# Binder replacements at the surface of a RusA family endonuclease

The target was a bacterial crossover junction endodeoxyribonuclease of the RusA family, possibly a single domain of it. Its binding site spanned several strands, neighbouring helices and loops, and both ends of the chain.

Target sequence: MIELPITPVPKPRMTRADRWKQRECVIRYWEFKDNIRSEFHDNNYTFPVPAHVIFLMPIPQSWSQKKQQKMLGQPHLQRPDKDNLEKAILDALFEEDSHVWDGRVSKFWSRTGKILIKEITPCCYIFD

Starting design, an 86-residue helical minibinder: SERERIRAKLREALARMATVPESGVKEVALELKLTLMAATYLEDLEEMLELAIEVAKSRRERGPDTEEFIRELERLLRRVRERMAQ

Modelled complex:
């Protein structure tokens, strides 16, 4: 199983009214892609097809301790969307990704940001 | 091997589950869930779930988070066994 100590970042959307935010999110996105490429290169990883990609989303520190404890390990049911997170990974690794014909994506709340990638097996479908 | 690496991570997380205060159960439970999700074979996953249930049930303190974790593990074990019976 591939384990990336990298906080997930979605592929950004651009709006006319969000120019400074657009620029910050674009910088974060390029840094994220560079970090993904470096991890794959340094560890000689190969992205499996089909893959189960698991995004561990960091719990906001602004939440109360009670909310942080409640949400820890729960499904991440808000933005960013799983398709935008998956696209960011694929854009980092491939100029063209039509060979990625199948996969599964899951998001969970966690203490730290992380990305786990494994080949799809029957075991992947046991977990909800 | 990958199977040995997964079992080593499982042993470490189970040791923490056996002793962690109830306030820390959710964090260790997430670590266990992620380790279990790394399994390749249903037979390995079944064995690891059985062991995790035994450890969670043997805790000196079985508060609400521990009981919720046990229920989740038992549900997953039923799903594994159903899948293996096909």
């Amino acid at each position: 199983m591939i384990e990336l100590p990298i906080t997930p970042v979605p592929k950004p959307r651009m709006t006319r009214a969000d120019r400074w935010k657009q620029r910050e999110c674009v910088i974060r996105y390029w840094e994220f892609k560079d970090n993904i490429r470096s991890e794959f290169h340094d560890n000689n990883y190969t992205f499996p097809v089909p893959a189960h990609v698991i995004f561990l989303m960091p719990i906001p520190q602004s939440w109360s301790q009670k909310k942080q404890q409640k949400m820890l390990g729960q499904p991440h049911l808000q933005r960013p969307d799983k398709d935008n997170l998956e696209k960011a990974i694929l854009d980092a690794l491939f100029e063209e990704d039509s060979h990625v014909w199948d996969g599964r994506v899951s998001k969970f709340w966690s203490r730290t940001g992380k990305i786990l990638i494994k080949e799809i097996t029957p075991c992947c479908y046991i977990f909800d | 091997s990958e199977r040995e690496r997964i079992r080593a991570k499982l042993r470490e997380a189970l040791a923490r589950m056996a002793t962690v205060p109830e306030s820390g159960v959710k964090e260790v439970a997430l670590e266990l869930k992620l380790t279990l999700m790394a399994a390749t074979y249903l037979e390995d996953l079944e064995e690891m779930l059985e062991l995790a249930i035994e450890v969670a049930k043997s805790r000196r303190e079985r508060g609400p988070d521990t009981e919720e974790f046990i229920r989740e593990l038992e549900r997953l074990l039923r799903r594994v066994r159903e899948r293996m019976a096909q």

All structures and effects on binding were estimates from a prediction model, not measurements. A script chose the replacements, making each variant from the binder that was then the running best.

## Helix 4 and the target's tail

The first replacement, p.Arg79Tyr, removed an arginine that lay against target Ile126 and hydrogen-bonded to the backbone of Tyr125 and Ile126. Its predicted effect was to weaken binding greatly. The variant could not be placed reliably, perhaps because a rigid ring could not reproduce arginine's reach and multiple hydrogen-bond donors.

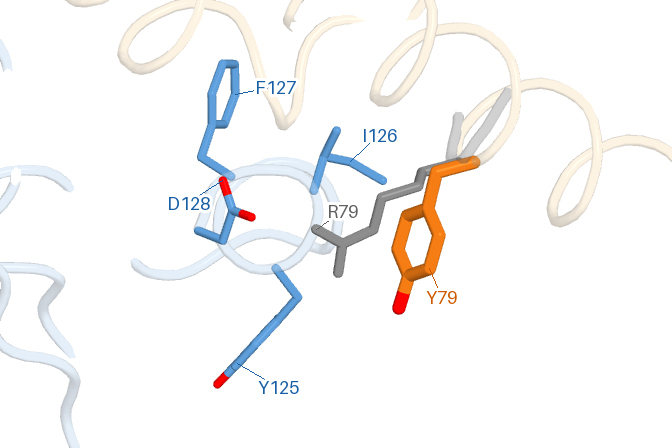
Overlay of p.Arg79Tyr on the earlier pose near target Tyr125 and Ile126, with the old side chain gray, the new orange and target residues blue. In every panel, a dashed line is a polar contact in that particular model; some don't hold up in repeat predictions, and the text doesn't count them.

## Helices 1 and 2

In helix 2, p.Leu30Lys changed a leucine resting on target Gly73 and Ser110. The modelled complex held far less tightly than the running best. No dependable arrangement emerged, and the cost of burying a charge was a plausible cause.

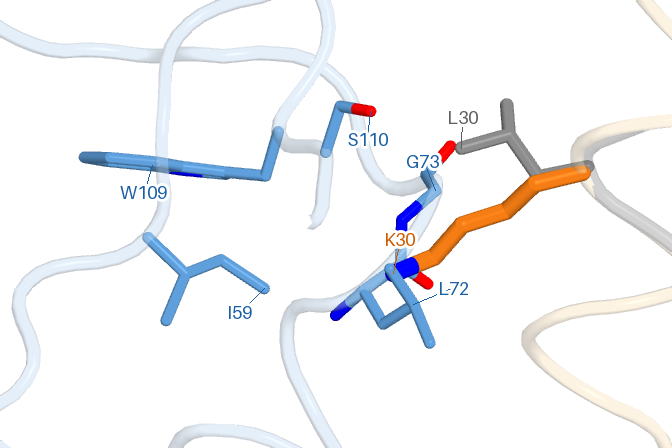
Overlay of p.Leu30Lys on the earlier pose near target Gly73 and Ser110.

In helix 1, p.Arg5Lys exchanged an arginine that grazed target Met1. The model indicated an interface of about equal strength, and the starting design was retained. The lysine found no steady partner and binder Lys33 left target Phe108, suggesting that neither lost contact mattered much.

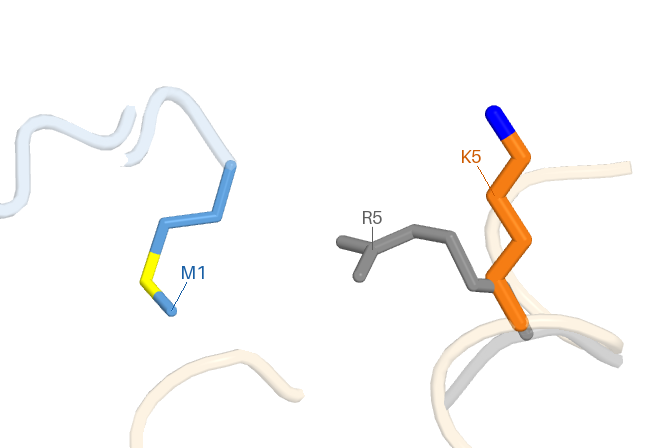
Close-up of p.Arg5Lys beside target Met1.

Next, p.Lys33Tyr replaced the lysine lying across target Phe108 and Phe127. As modelled, it appeared to impair binding severely. The binder's position became uncertain; despite the aromatic neighbours, there may have been room only for a slender, flexible chain.

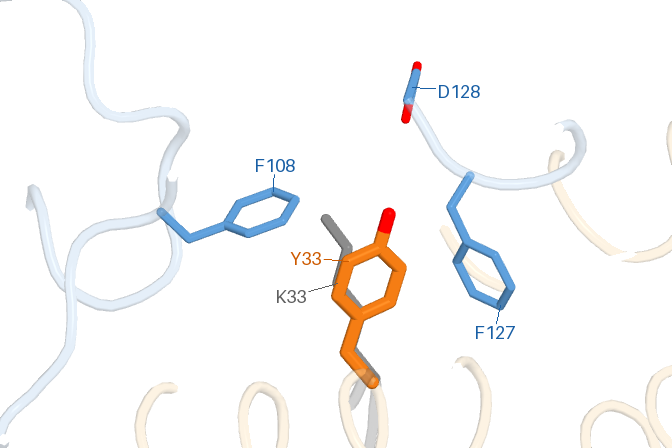
Overlay of p.Lys33Tyr on the earlier pose near target Phe108 and Phe127.

The replacement p.Leu30Phe revisited the leucine on target Gly73 and Ser110. By the model's reckoning, this variant was a stronger binder, and it became the running best. The ring kept both contacts and added target Leu56 and Phe108. Filling this hydrophobic patch apparently outweighed the packing lost by binder Lys26, Glu27 and Lys33 against target Leu72, Arg111 and Phe108, respectively.

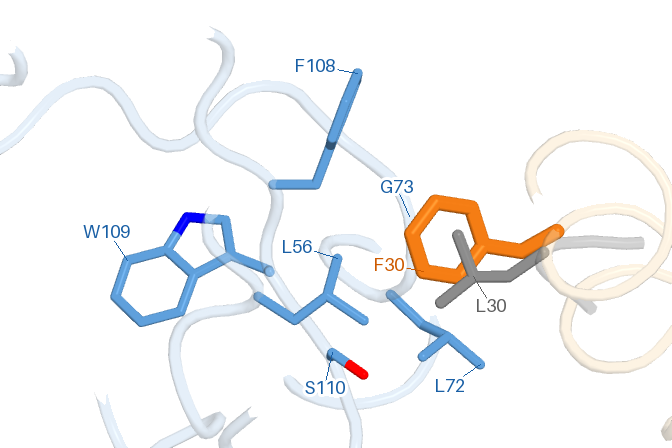
Close-up of p.Leu30Phe among target Leu56, Gly73, Phe108 and Ser110.

## Around the target's last strand and helix

The pair p.Thr40Ser + p.Arg83Gln altered a loop threonine that brushed target Thr121 and Cys123, and a helix 4 arginine that skimmed target Pro122, Tyr125 and Ile126. Together they left predicted binding about as it was, and neither was kept. Both new residues remained in glancing contact, consistent with mild changes at the rim.

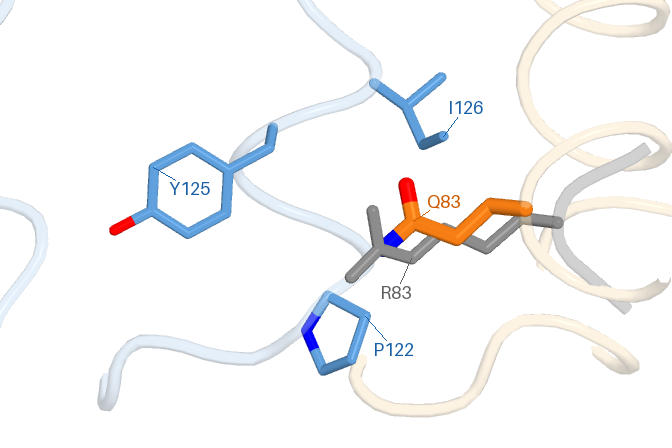
Close-up of p.Arg83Gln near target Pro122, Tyr125 and Ile126.

Late in helix 2, p.Met37Tyr replaced a methionine that touched target Phe127 and hydrogen-bonded through its backbone to target Lys118. The computed complex was less tight than the running best. Tyrosine added contacts with target Met1, His52, Ile54 and Cys124, including a hydrogen bond to His52. However, binder Phe30 lost target Leu56 and Phe108, and binder Leu34 also lost Leu56, suggesting that the ring levered the helix off its existing seat.

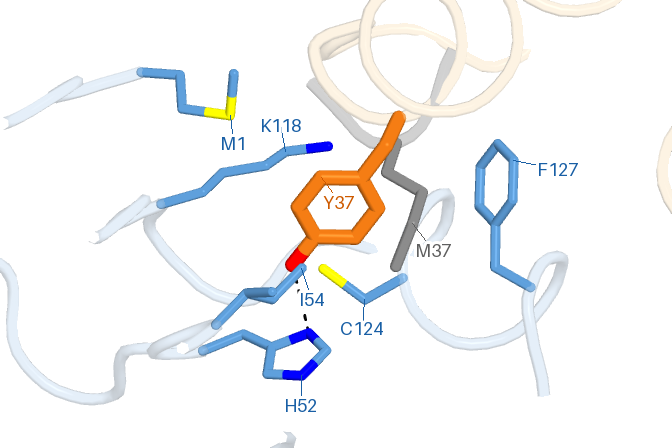
Close-up of p.Met37Tyr among target His52, Ile54 and Phe127.

In p.Leu42Met + p.Arg83Ala, the helix 3 leucine against target Pro122, Cys123 and Ile126 changed along with the rim arginine. The model indicated a stronger interface, and both replacements were carried forward. Methionine kept the same partners, while alanine only grazed target Ile126. The contacts did not explain the gain, and neither replacement was tested alone.

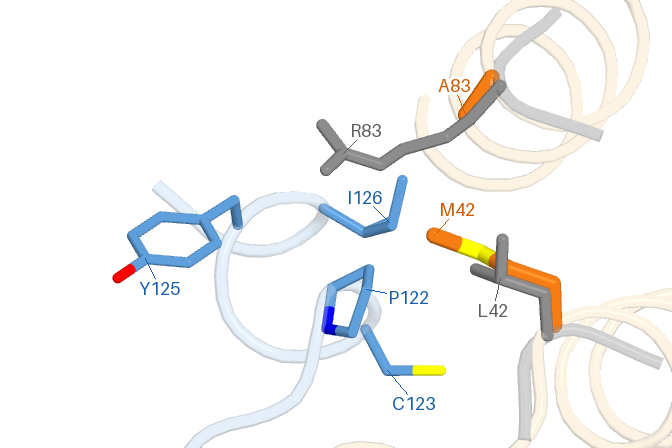
Close-up of p.Leu42Met + p.Arg83Ala near target Pro122, Cys123 and Ile126.

In helix 4, p.Glu72Tyr replaced a glutamate with no consistent target contact. Modelled binding appeared essentially unaffected, so the running best stood. Tyrosine merely brushed target Phe127 and Asp128. Binder Met37 gained target Ile54 while binder Arg79 lost its bond to target Tyr125, changes that may have cancelled.

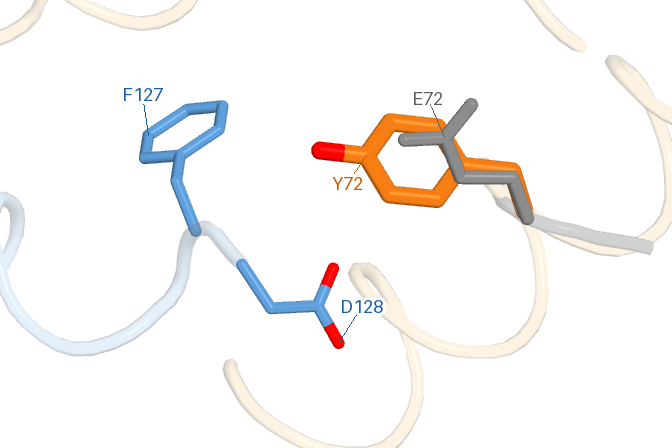
Close-up of p.Glu72Tyr near target Phe127 and Asp128.

## The end of helix 2 and the adjoining loop

The replacement p.Ala39Val enlarged a loop alanine whose backbone hydrogen-bonded to target Lys118. The model rated this variant a weaker binder than the running best. The bond disappeared, leaving faint contacts with target Thr121 and Cys123. Valine branches close to the backbone and may have distorted the turn.

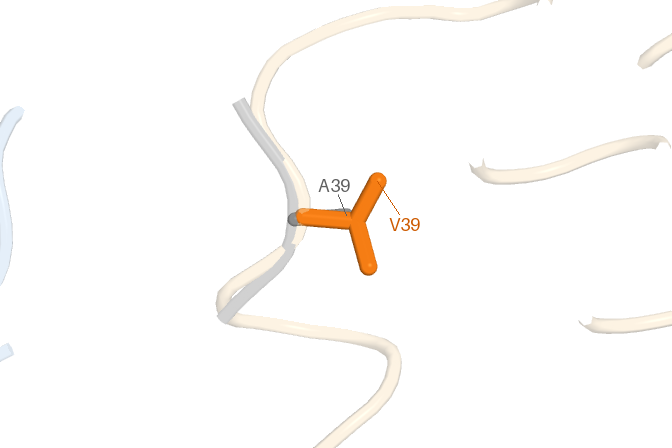
Close-up of p.Ala39Val, with no target residue near enough to draw.

The pair p.Thr40Tyr + p.Leu76Val changed the threonine beside target Thr121 and Cys123 and a helix 4 leucine seated on target Ile126 and Phe127. Its computed effect was to weaken binding sharply. No trustworthy placement resulted. Crowding at the loop, reduced packing by the shorter valine, or both could have been responsible.

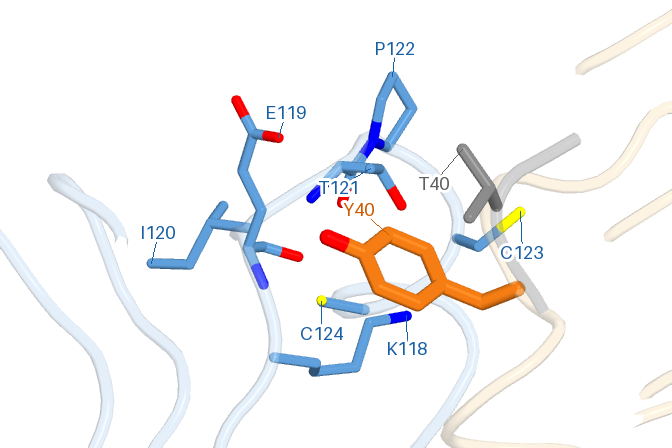
Overlay of p.Thr40Tyr on the earlier pose near target Lys118, Thr121 and Cys123.

With p.Met37Phe, the methionine contacting target Lys118 and Phe127 changed again. The complex was predicted to hold far less tightly than the running best. Its geometry was unresolved but, taken with the tyrosine variant, it suggested that this position accommodated rings poorly.

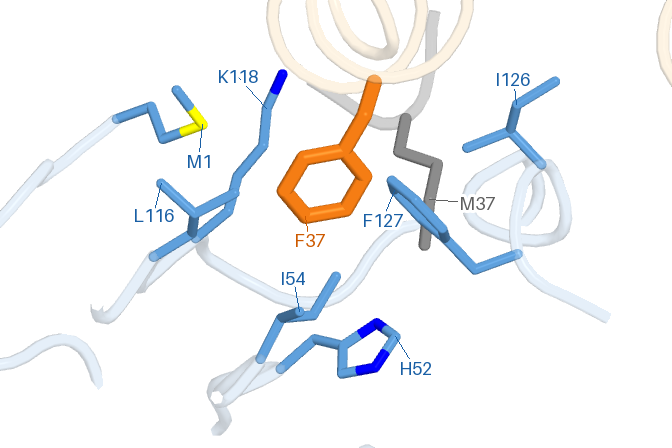
Close-up of p.Met37Phe near target His52, Ile54 and Phe127.

## The first half of helix 2

The pair p.Ser23Gln + p.Val80Ile altered a serine that just reached target Gln69 and a helix 4 valine against target Ile126. The model indicated a much weaker interface. Glutamine formed a backbone hydrogen bond to Gln69 and isoleucine stayed on Ile126, but binder Arg79 lost its bond to the Ile126 backbone. That loss may have contributed, though it could not be assigned to either replacement.

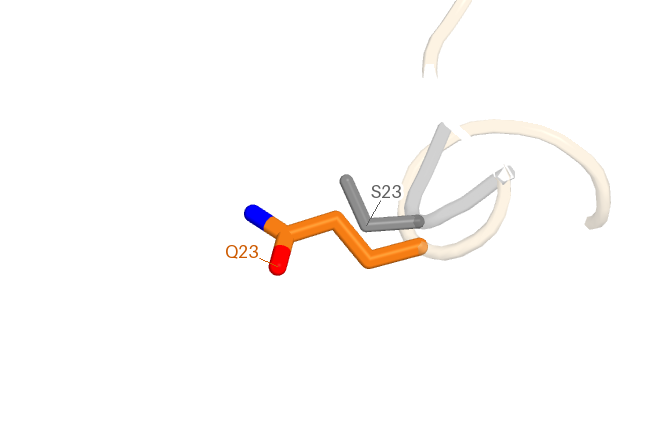
Close-up of p.Ser23Gln, with no target residue near enough to draw.

The reversion p.Phe30Leu removed the ring spanning target Leu56, Gly73, Phe108 and Ser110. In the model, it appeared to impair binding. Leucine reached only Gly73 and Ser110, and renewed packing by binder Lys26 and Lys33 did not compensate, supporting the inference that the ring's wider coverage mattered.

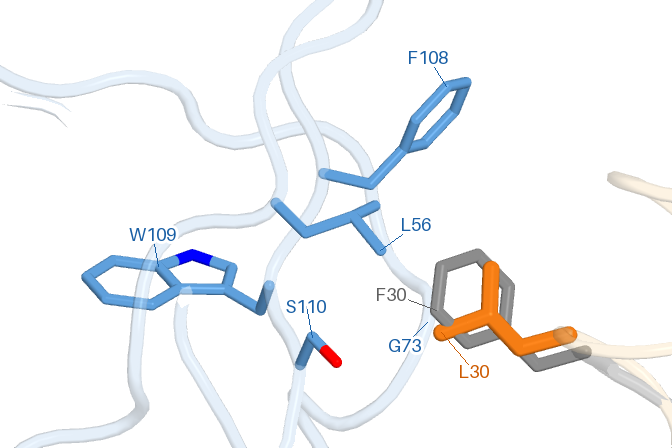
Close-up of p.Phe30Leu among target Leu56, Gly73 and Phe108.

## The loop and the helices around it

The replacement p.Thr40Asn exchanged the threonine lightly touching target Thr121 and Cys123. The model judged this variant a stronger binder, and it became the running best. Asparagine hydrogen-bonded to target Lys118 and settled against Thr121, while binder Ala38 gained a backbone bond to Lys118. The amide probably extended a polar network around that lysine.

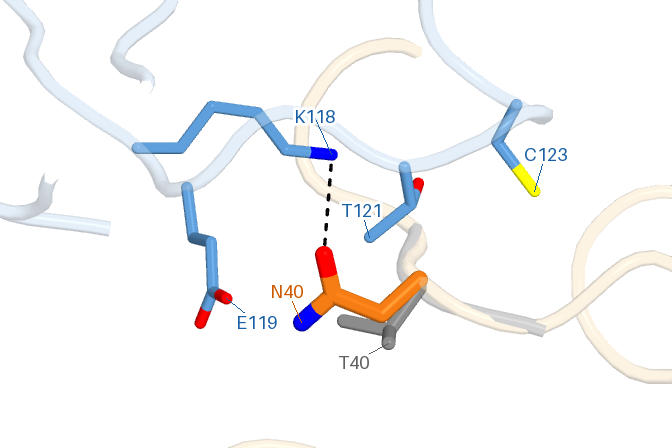
Close-up of p.Thr40Asn near target Lys118 and Thr121.

In p.Ala38Met + p.Leu76Asn, that alanine, which also touched target Met1, changed together with the leucine on target Ile126 and Phe127. The expected effect was weaker binding. Both positions kept their packing partners, but the backbone bond from position 38 to Lys118 vanished, as did the salt bridge between binder Lys9 and target Glu3. Either methionine's bulk or asparagine's polarity on a hydrophobic surface could have been costly.

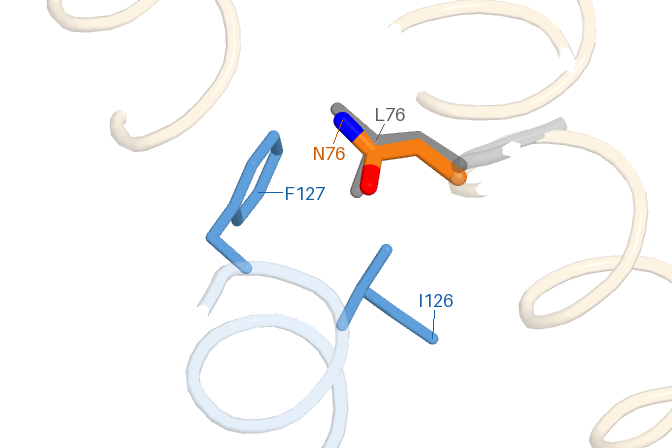
Close-up of p.Leu76Asn against target Ile126 and Phe127.

Next, p.Met37Ile replaced the methionine at target Lys118 and Phe127. The modelled complex was far less tight than the running best. The binder had no reliable placement. Since isoleucine and both aromatic residues fared worse, methionine's unbranched flexibility seemed more important than hydrophobicity alone.

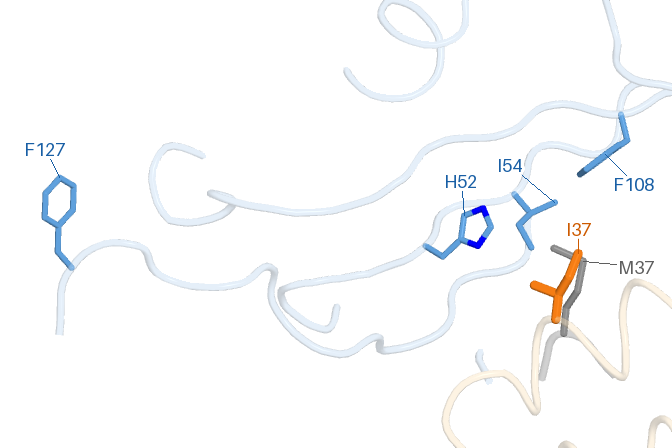
Close-up of p.Met37Ile near target Ile54, Phe108 and Phe127.

The replacement p.Asn40Asp put a carboxylate in place of the amide contacting target Lys118 and Thr121. The model indicated a greatly weakened interface. No credible arrangement was found, although a salt bridge to the lysine might have seemed possible. Repulsion from nearby target Glu119, or the cost of stripping water from the charge, may have dominated.

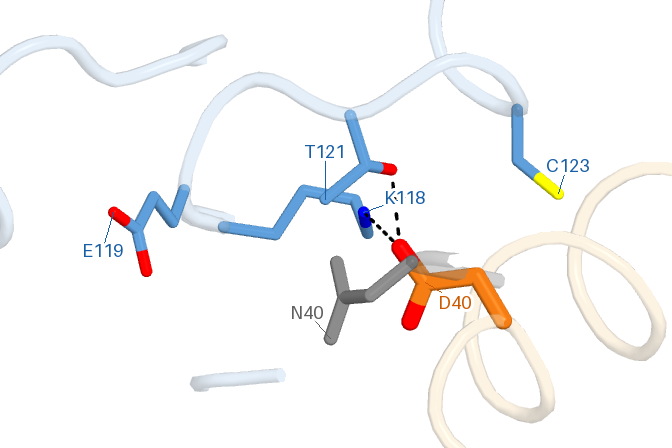
Close-up of p.Asn40Asp near target Lys118, Glu119 and Thr121.

The pair p.Glu27Ile + p.Leu76Tyr changed a helix 2 glutamate against target Leu72 and the leucine on target Ile126 and Phe127. As modelled, it appeared to impair binding severely. Isoleucine touched target Leu72 and Arg111, but tyrosine retained only Phe127. Binder Ala38, Asn40 and Arg75 lost their respective contacts with target Lys118, Thr121 and Asp128, suggesting a wider shift that either replacement might have caused.

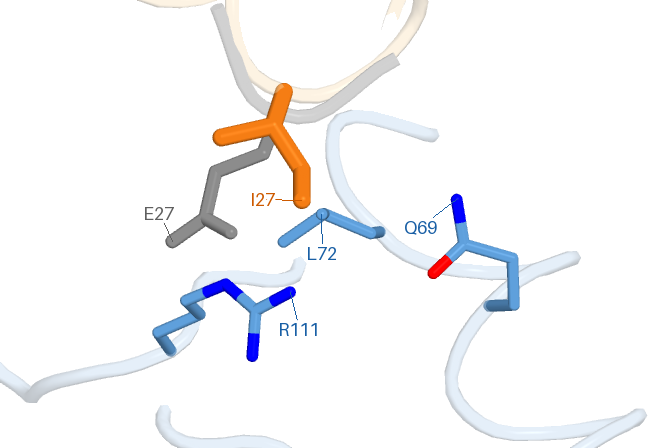
Close-up of p.Glu27Ile near target Gln69, Leu72 and Arg111.

## The whole interface

The best design overall carried p.Leu30Phe + p.Thr40Asn + p.Leu42Met + p.Arg83Ala. It was predicted to bind far better than the starting design, with a confidently modelled interface.

Final sequence: SERERIRAKLREALARMATVPESGVKEVAFELKLTLMAANYMEDLEEMLELAIEVAKSRRERGPDTEEFIRELERLLRRVREAMAQ

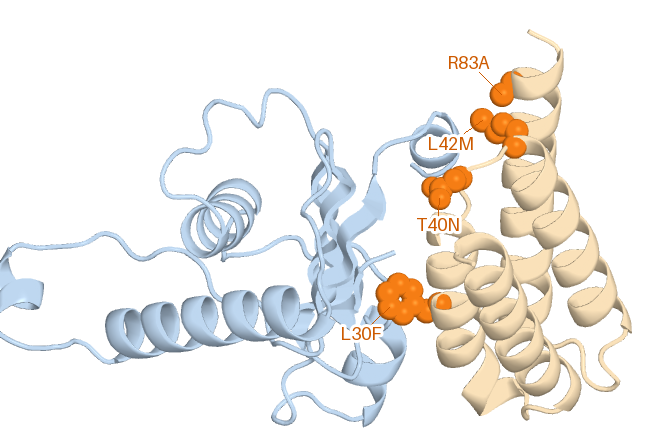
The final complex, with the target pale blue, the binder pale orange and side chains differing from the start as orange spheres.

The predictions favored a binder covering two hydrophobic areas. At target Leu56 and Phe108, binder position 30 did best with an aromatic ring, supported by Leu34. Along target Pro122 to Phe127, binder Leu36, Met37, Met42, Leu45, Leu76 and Val80 supplied nonaromatic packing, with flexible methionine preferred at 37. Between these areas, target Lys118 was best served by a neutral amide at binder position 40 and backbone bonds from positions 37 to 39, with small residues at 39 and possibly 38. At the edges, basic side chains paired with target acids, binder Lys9 with Glu3 and binder Arg75 and Arg79 with Asp128, while Arg79 also held the target's backbone.

The predictions disfavored lysine at binder position 30, aspartate at 40, rings at 33, 37 or 79, and branching near the backbone at 37 or 39. Every variant replacing Leu76 also fared worse, although always alongside another replacement. Added contacts were no guarantee of better predicted binding, particularly when existing anchors were lost.